Changes to a nanobody against an SCP2 sterol-binding domain

The nanobody covered a mostly helical surface on an SCP2 sterol-binding domain-containing protein from Actinomycetota. Methionine and leucine side chains gave this surface a hydrophobic patch, with polar and charged residues nearby and a short strand alongside.

Target sequence: MTTGTSERRRSPAAAFFDDLAGRGCEPLLKNVSGTIRFDLDDGGRVEHWSVSIDEGDVAVSHSRARADAVIRLAKSTFEGMIGGRVNAMAATLRGELVAEGDLSLMTMFQRVFPGPAGT

Starting nanobody sequence: EVQLVESGGGLVQTGGSLRLSCTASGSISSFFITGWYRQVPGTQYELVAGIYSTGETSYEDSVKGRFTISRDNAKNTLYLQMNSLKPEDTGMYYCAGKKSGGGDGSWGQGTQVTVSS

The predicted pose of the binder on its target:
Amino acid sequence: MTTGTSERRRSPAAAFFDDLAGRGCEPLLKNVSGTIRFDLDDGGRVEHWSVSIDEGDVAVSHSRARADAVIRLAKSTFEGMIGGRVNAMAATLRGELVAEGDLSLMTMFQRVFPGPAGT
Amino acid sequence: EVQLVESGGGLVQTGGSLRLSCTASGSISSFFITGWYRQVPGTQYELVAGIYSTGETSYEDSVKGRFTISRDNAKNTLYLQMNSLKPEDTGMYYCAGKKSGGGDGSWGQGTQVTVSS
């Protein structure tokens, strides 16, 4: 392990995006193209994660640039979603997740989250 | 503010069917997501089924294969077809909807479903 990355505990959110980018091609997004920015609110500080998808090939950055869709939610809610404890549809219905822009891109991206075992 | 009104609940025997309807006072097509929650008294609300405006659906594991959610934009109505009902499905069922952009959300007042053994 290198001293730089493995000595700092990455948040579950960072680990998710790093893993997604490391796969190269995500089969669940095979016919999906576009850019989704996740704005994760961590106690008033907003982390930006930009996910660029080209027919399933995923790249991730911290860009704040315009995206085709912007998803805003608390970092803890996002971490619940990737951990299978929070259902993305339920969070959206409760107003905990806000989506703007290309909503069909958002609904296709949600395929990479665990199923609706959470709330 | 769009109001949602549920109907179609009732008393049914195990193995029976019910169709819940949820009618919107405004255009249901304006909701990004709509869905059905249920609550057994003393428990948490559970999302039973949801449907995005794009047509993509999601179901709670315990209802997969038995329940079907659908929207009829022409009738401004969200449906939940419930087949092969079990006593565990007993509860108050609520229709909910949310527009994109963090704005207008709605919940209905609920319709009771009771499944007898």

All structures and outcomes here were computed, not measured. Residues are numbered sequentially along each chain, without an antibody numbering scheme.

In the starting model, the binder's first complementarity-determining loop, CDR1, laid F32 and I33 against the target's helices. CDR2 reached target M89, T107 and their neighbours, CDR3 met L93, A99 and L103, and the binder's framework contributed Y37 and L47. Each candidate was made from the current lead, initially this starting design, and compared with it.

S58L, in CDR2, was predicted to underperform the current lead by a wide margin. Serine had rested against target M89, but with leucine the binder had no reliable placement. The larger, branched side chain may not have fitted the space available.

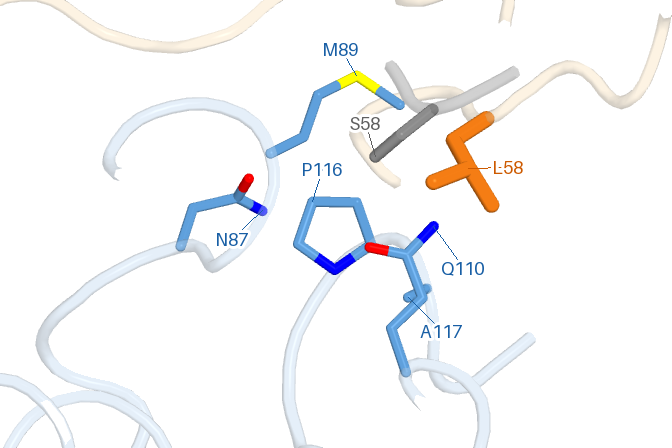
S58L near target N87, M89 and Q110, with the old side chain in gray, the new one in orange and target residues in blue. Dashes in these pictures mark polar contacts in a single prediction; the description keeps to bonds found in a majority of the models.

On the next prediction, Y52H, E56N, T57M and K98W together would make binding much weaker. Binder Y52 had lain against target M89, T107 and Q110, E56 had formed a salt bridge with R111, T57 had grazed M89, and K98 in CDR3 had leaned on L93. No dependable pose emerged, and the loss could not be assigned to any one change.

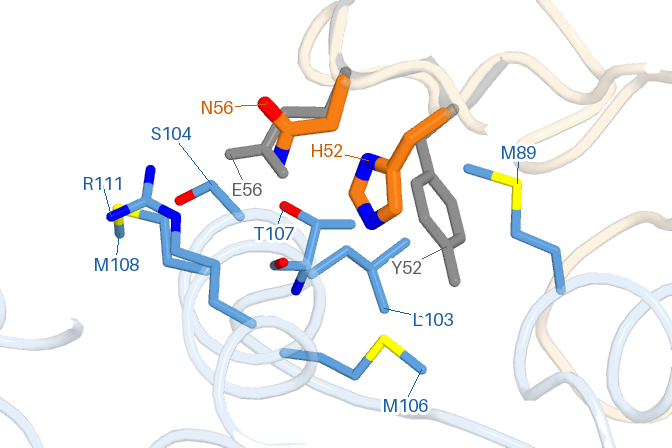
Y52H and E56N, laid onto the earlier pose, near target M89, T107 and R111.

Modelling placed Y59N level with the current lead, and it was not kept. This CDR2 tyrosine had only brushed target P116, and asparagine made no lasting contact, so there was probably little to lose.

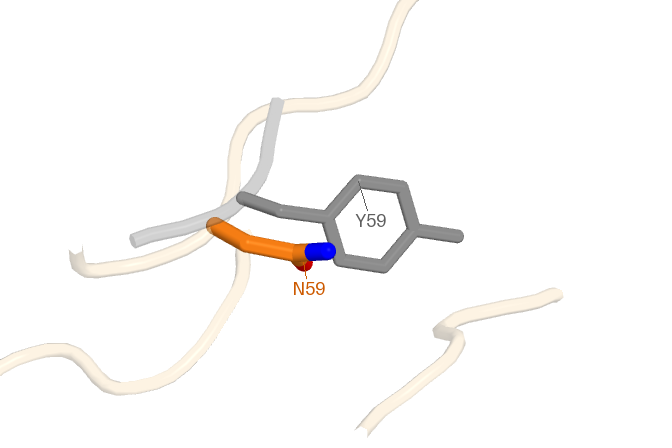
Y59N, with no target residue close enough to be drawn.

I33P, in CDR1, was expected to impair binding severely. Isoleucine had nestled against target M89, T92 and L93, whereas the proline candidate could not be placed with confidence. Proline restricts the backbone and removes an amide hydrogen, either of which could have disturbed the loop.

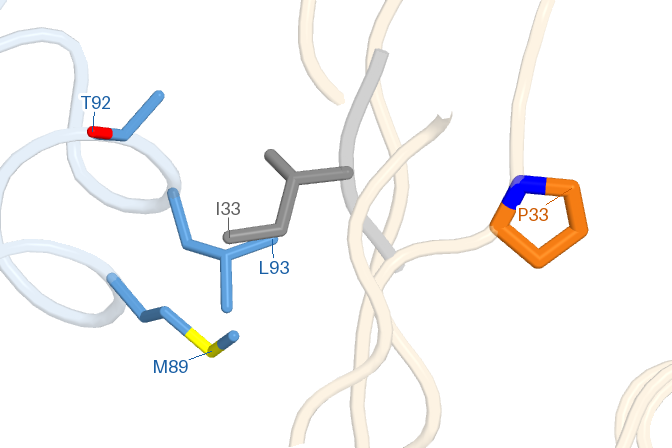
I33P, laid onto the earlier pose, near target M89, T92 and L93.

Per the model, combining Y52I, E56I, S58V and K98D probably lowered affinity sharply. The changes replaced side chains that had met target M89, L93, T107 and Q110, and removed the charge paired with R111. The resulting pose was too uncertain to show new contacts, and the individual effects could not be separated.

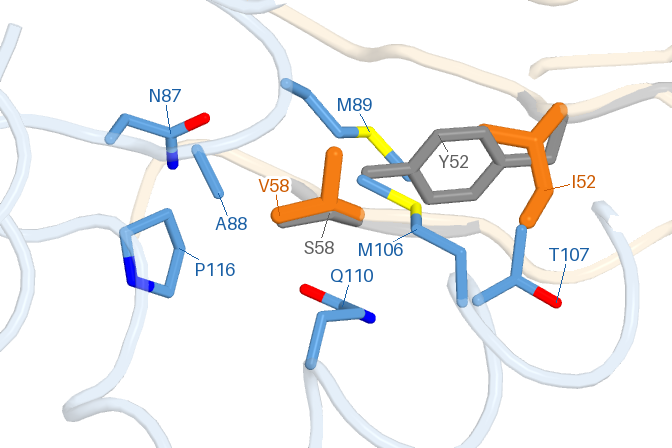
Y52I and S58V, laid onto the earlier pose, near target M89, T107 and Q110.

F32D, in CDR1, roughly matched the current lead in the prediction and was not adopted. Phenylalanine had spanned target T92, L103, M106 and T107, while aspartate reached only L103. Elsewhere, binder Y52 and T54 picked up L103, and S100 traded its contact with L103 for a backbone hydrogen bond to target A99. These adjustments may have offset the missing ring.

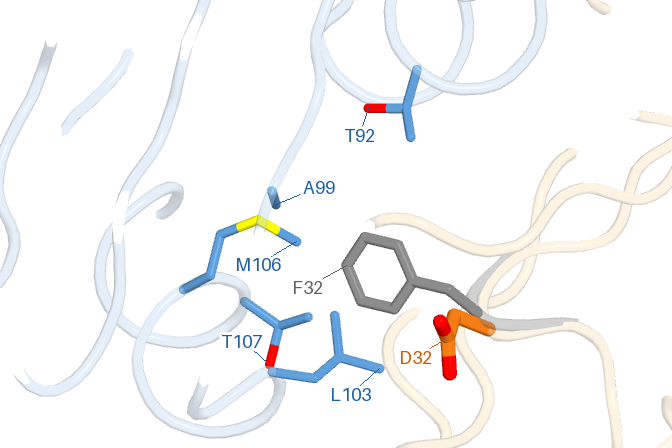
F32D beside target T92, L103, M106 and T107.

Y52N alone would make binding much weaker, according to the model. Without the CDR2 tyrosine against target M89, T107 and Q110, no convincing pose remained. This suggested that a small polar amide could not replace the ring's broad packing surface.

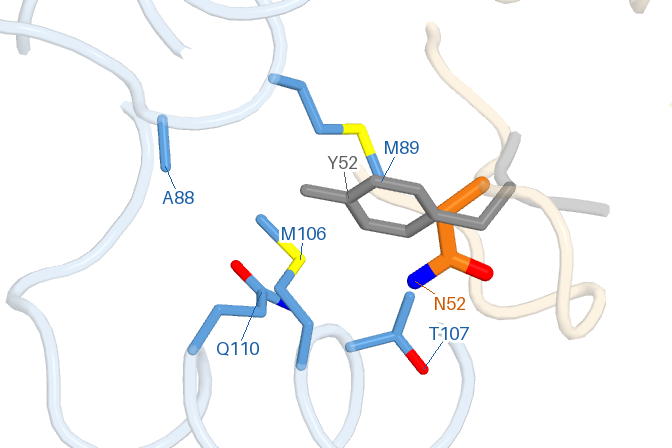
Y52N, laid onto the earlier pose, near target M89, T107 and Q110.

The calculation put S100G, in CDR3, about even with the current lead, which stayed in place. Serine had packed against target L103, and glycine only skimmed A99 and L103. The serine side chain therefore seemed to contribute little overall.

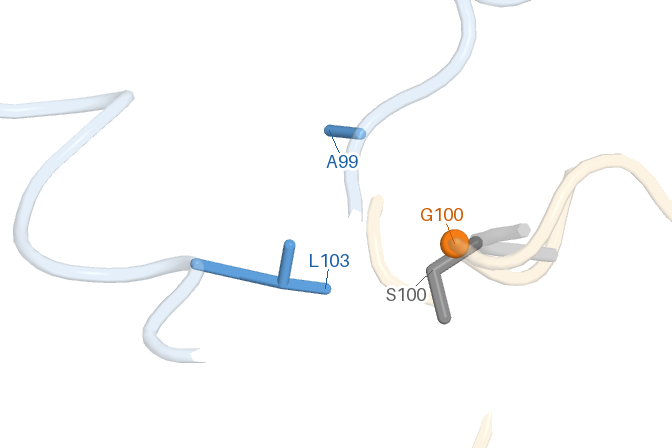
S100G beside target A99 and L103.

F32L probably impaired binding, as modelled. The CDR1 ring had covered target T92, L103, M106 and T107, and leucine left the pose uncertain despite being hydrophobic too. The contacts did not explain why aspartate had been tolerated here and leucine was not.

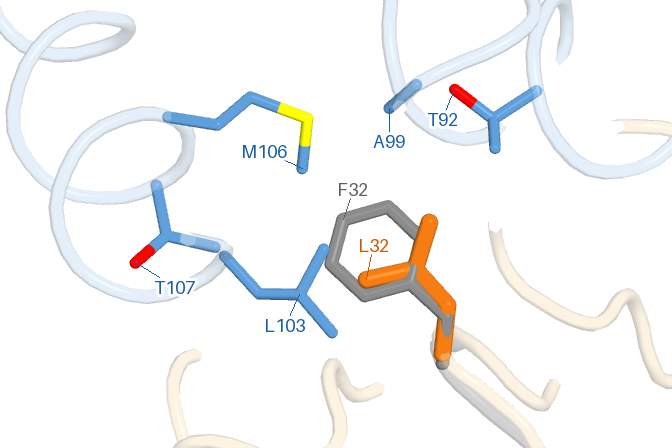
F32L beside target T92, L103, M106 and T107.

Per the model, S100A probably boosted affinity, and this candidate became the current lead. The CDR3 residue lay against target L103 both before and after. A methyl group plausibly suited that leucine better than serine's polar hydroxyl, while offering packing that glycine could not.

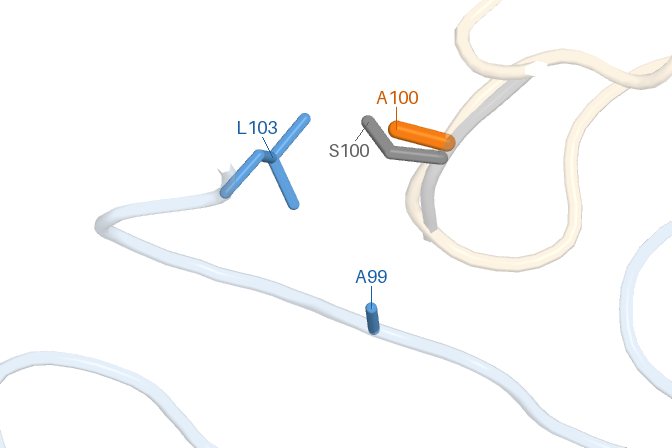
S100A beside target A99 and L103.

I33A, added to S100A, was predicted to outperform the current lead by a wide margin and was carried forward. Alanine in CDR1 kept target T92 and L93 but gave up M89, while binder Y52 gained a hydrogen bond to the M89 backbone. The smaller side chain may have let the surfaces settle together, without the backbone constraint of proline.

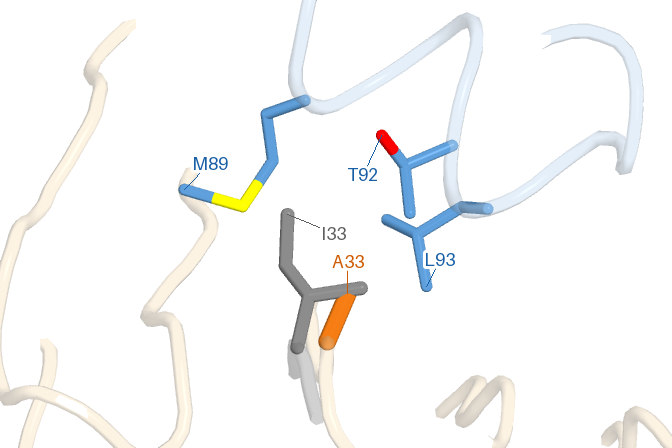
I33A beside target M89, T92 and L93.

On this new background, Y52L would make predicted binding much weaker. The CDR2 tyrosine had packed against target M89, T92, T107 and Q110, with hydrogen bonds to Q110 and the M89 backbone. Leucine retained only the packing against M89, and binder F32 also lost target T107. Together with Y52N, this suggested a need for both tyrosine's breadth and its capacity to hydrogen bond.

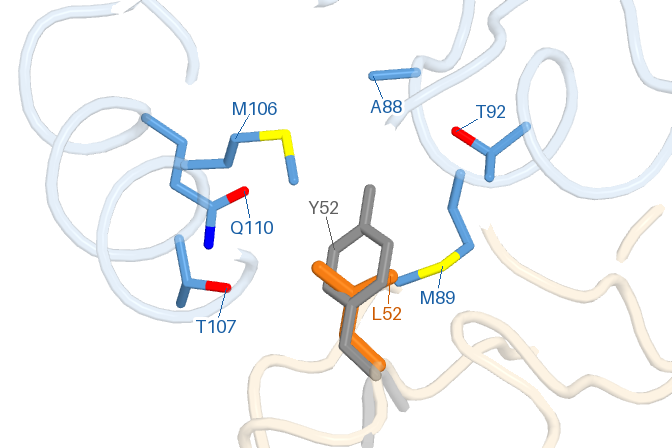
Y52L beside target M89, T92, T107 and Q110.

Modelling placed the combination of E56F, K98N, G101R and G103R above the current lead, and all four changes were kept. In CDR2, E56 by then lay against target T107 without its original salt bridge, and phenylalanine extended that contact to the hydrophobic M89. In CDR3, N98 preserved lysine's packing against target L93 and added hydrogen bonds to the backbone of T92 and L93, a role that suits a short amide.

Further along that loop, R101 exchanged glycine's backbone hydrogen bond to target A99 for packing and a salt bridge with the acidic E100, while binder A100 took up backbone pairing with A99. Binder R103 reached target V98, where glycine had made no stable contact. Hydrogen bonds from binder Y52 to the target M89 backbone and from binder S58 to target N87 were lost. No candidate isolated these changes, so the gain belonged to the set.

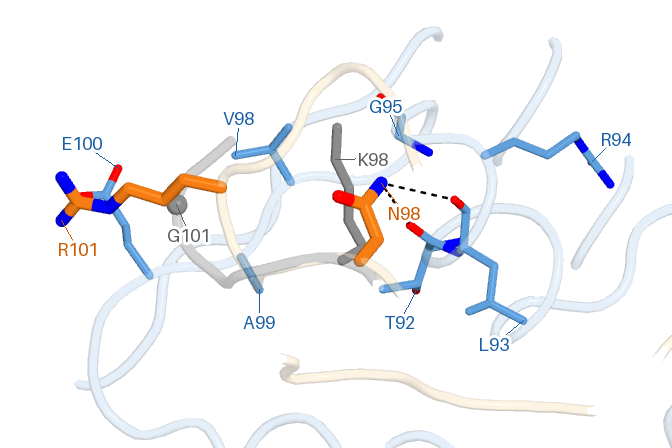
K98N and G101R near target T92, L93, A99 and E100.

T54M, in CDR2, was expected to impair binding. Threonine had touched target L103, S104 and T107 and formed a hydrogen bond with T107. Methionine still met S104 and T107 but lost L103 and that bond. Binder F32 also let go of T107, and Y52 lost T92 and its hydrogen bond to Q110, suggesting that the longer side chain unsettled its neighbours.

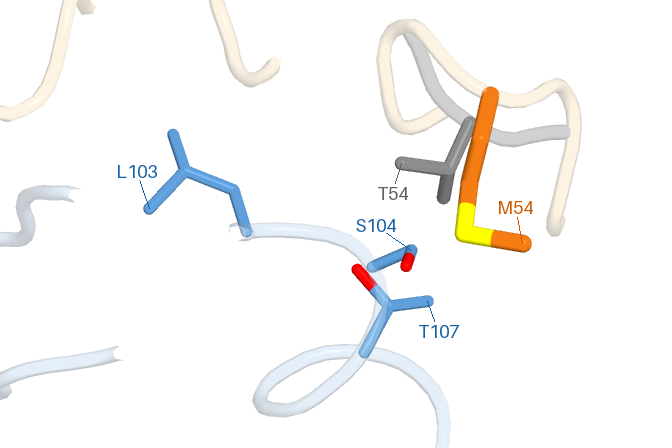
T54M beside target L103, S104 and T107.

According to the model, A96P, at the base of CDR3, probably lowered affinity. Both alanine and proline only grazed target L93. Binder A100 gained packing against target A99, but framework L47 lost L93. Direct contacts did not explain the result, which may have reflected an altered backbone.

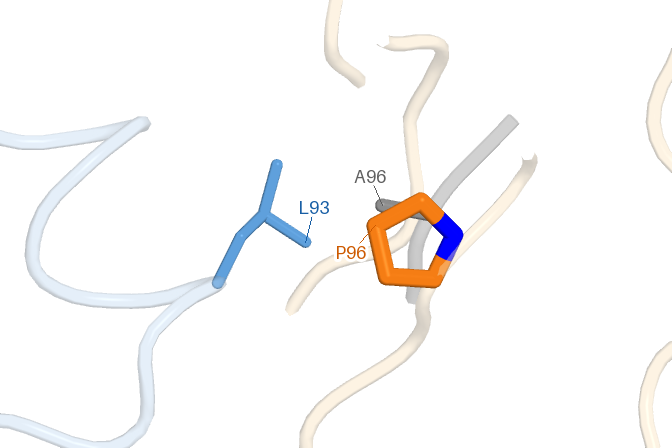
A96P beside target L93.

T57V was predicted to match the current lead and was not kept. Threonine and valine are similar in shape, and each made only glancing contact with target M89, so the hydroxyl at this CDR2 position appeared unimportant.

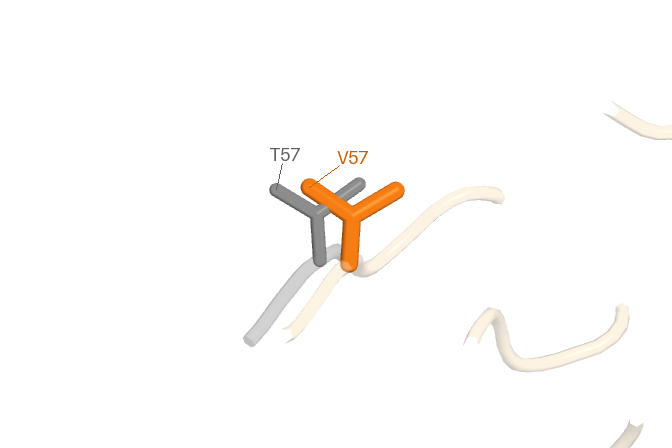
T57V, with no target residue close enough to be drawn.

On the prediction for F56Y, binding would be little different, and phenylalanine stayed. The CDR2 ring remained against target T107 but exchanged M89 for the more polar Q110, apparently an even trade.

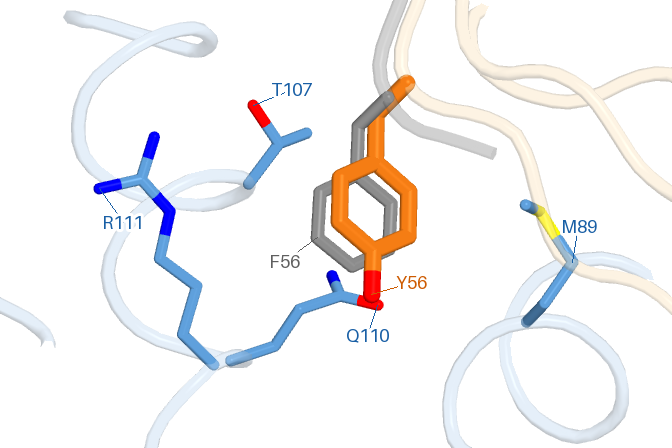
F56Y beside target M89, T107, Q110 and R111.

The calculation put N98Y, in CDR3, far below the current lead. Tyrosine lay against target T92, L93 and G95 and bonded to the L97 backbone, but gave up asparagine's hydrogen bonds to the backbone of T92 and L93. Although binder S58 regained its bond to target N87, binder A33 and Y52 both lost T92, and T54 lost L103. The bulky ring may have made its own contacts at the expense of the wider fit.

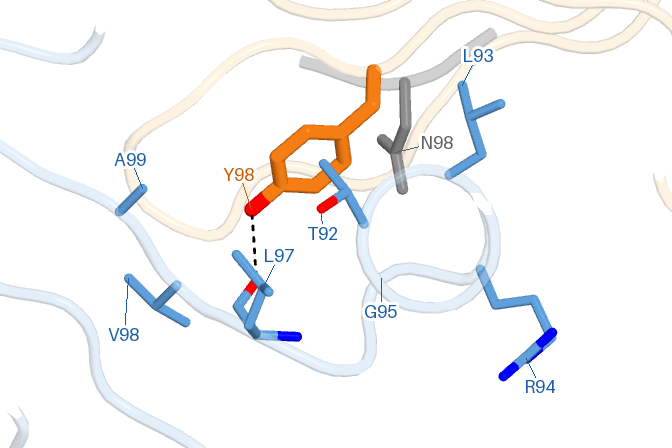
N98Y beside target T92, L93, G95 and L97.

The best design overall carried I33A, E56F, K98N, S100A, G101R and G103R. It was predicted to bind far better than the starting nanobody, and its interface was modelled with confidence.

Final nanobody sequence: EVQLVESGGGLVQTGGSLRLSCTASGSISSFFATGWYRQVPGTQYELVAGIYSTGFTSYEDSVKGRFTISRDNAKNTLYLQMNSLKPEDTGMYYCAGNKARGRDGSWGQGTQVTVSS

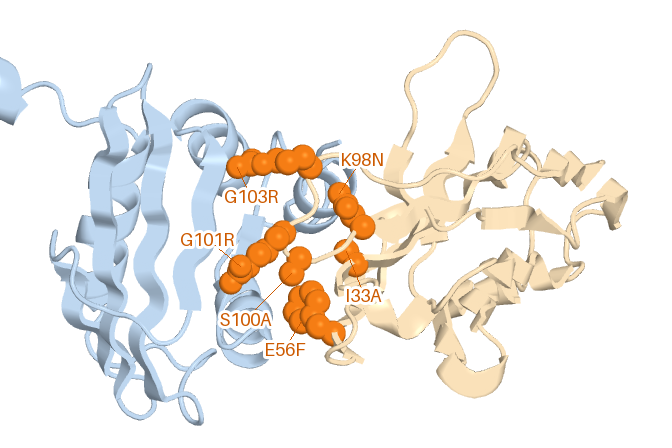
The whole final complex, with the target in pale blue, the binder in pale orange and side chains that differ from the start as orange spheres.

Against this target, the predictions favored a binder that fitted closely over M89, T92, L93, L103 and T107, with hydrogen bonds around that packing. The clearest preference was for binder Y52, a broad ring able to bond to target Q110, supported by the short hydroxyl-bearing T54 at target T107. Small nonpolar alanines were preferred at binder positions 33 and 100. Binder F32, Y37, L47 and S58 completed the packing, although the requirement at position 32 remained unclear.

The predictions also favored, as a group, an aromatic residue at binder position 56, asparagine at 98 facing the target backbone, and arginines at 101 and 103 along the target strand bearing E100 and V98. Binder positions 57 and 59 tolerated the single changes tried. The changes to avoid, on these predictions, were replacing Y52, placing proline at 33 or 96, using leucine at 32, and introducing bulky side chains at 54, 58 or 98.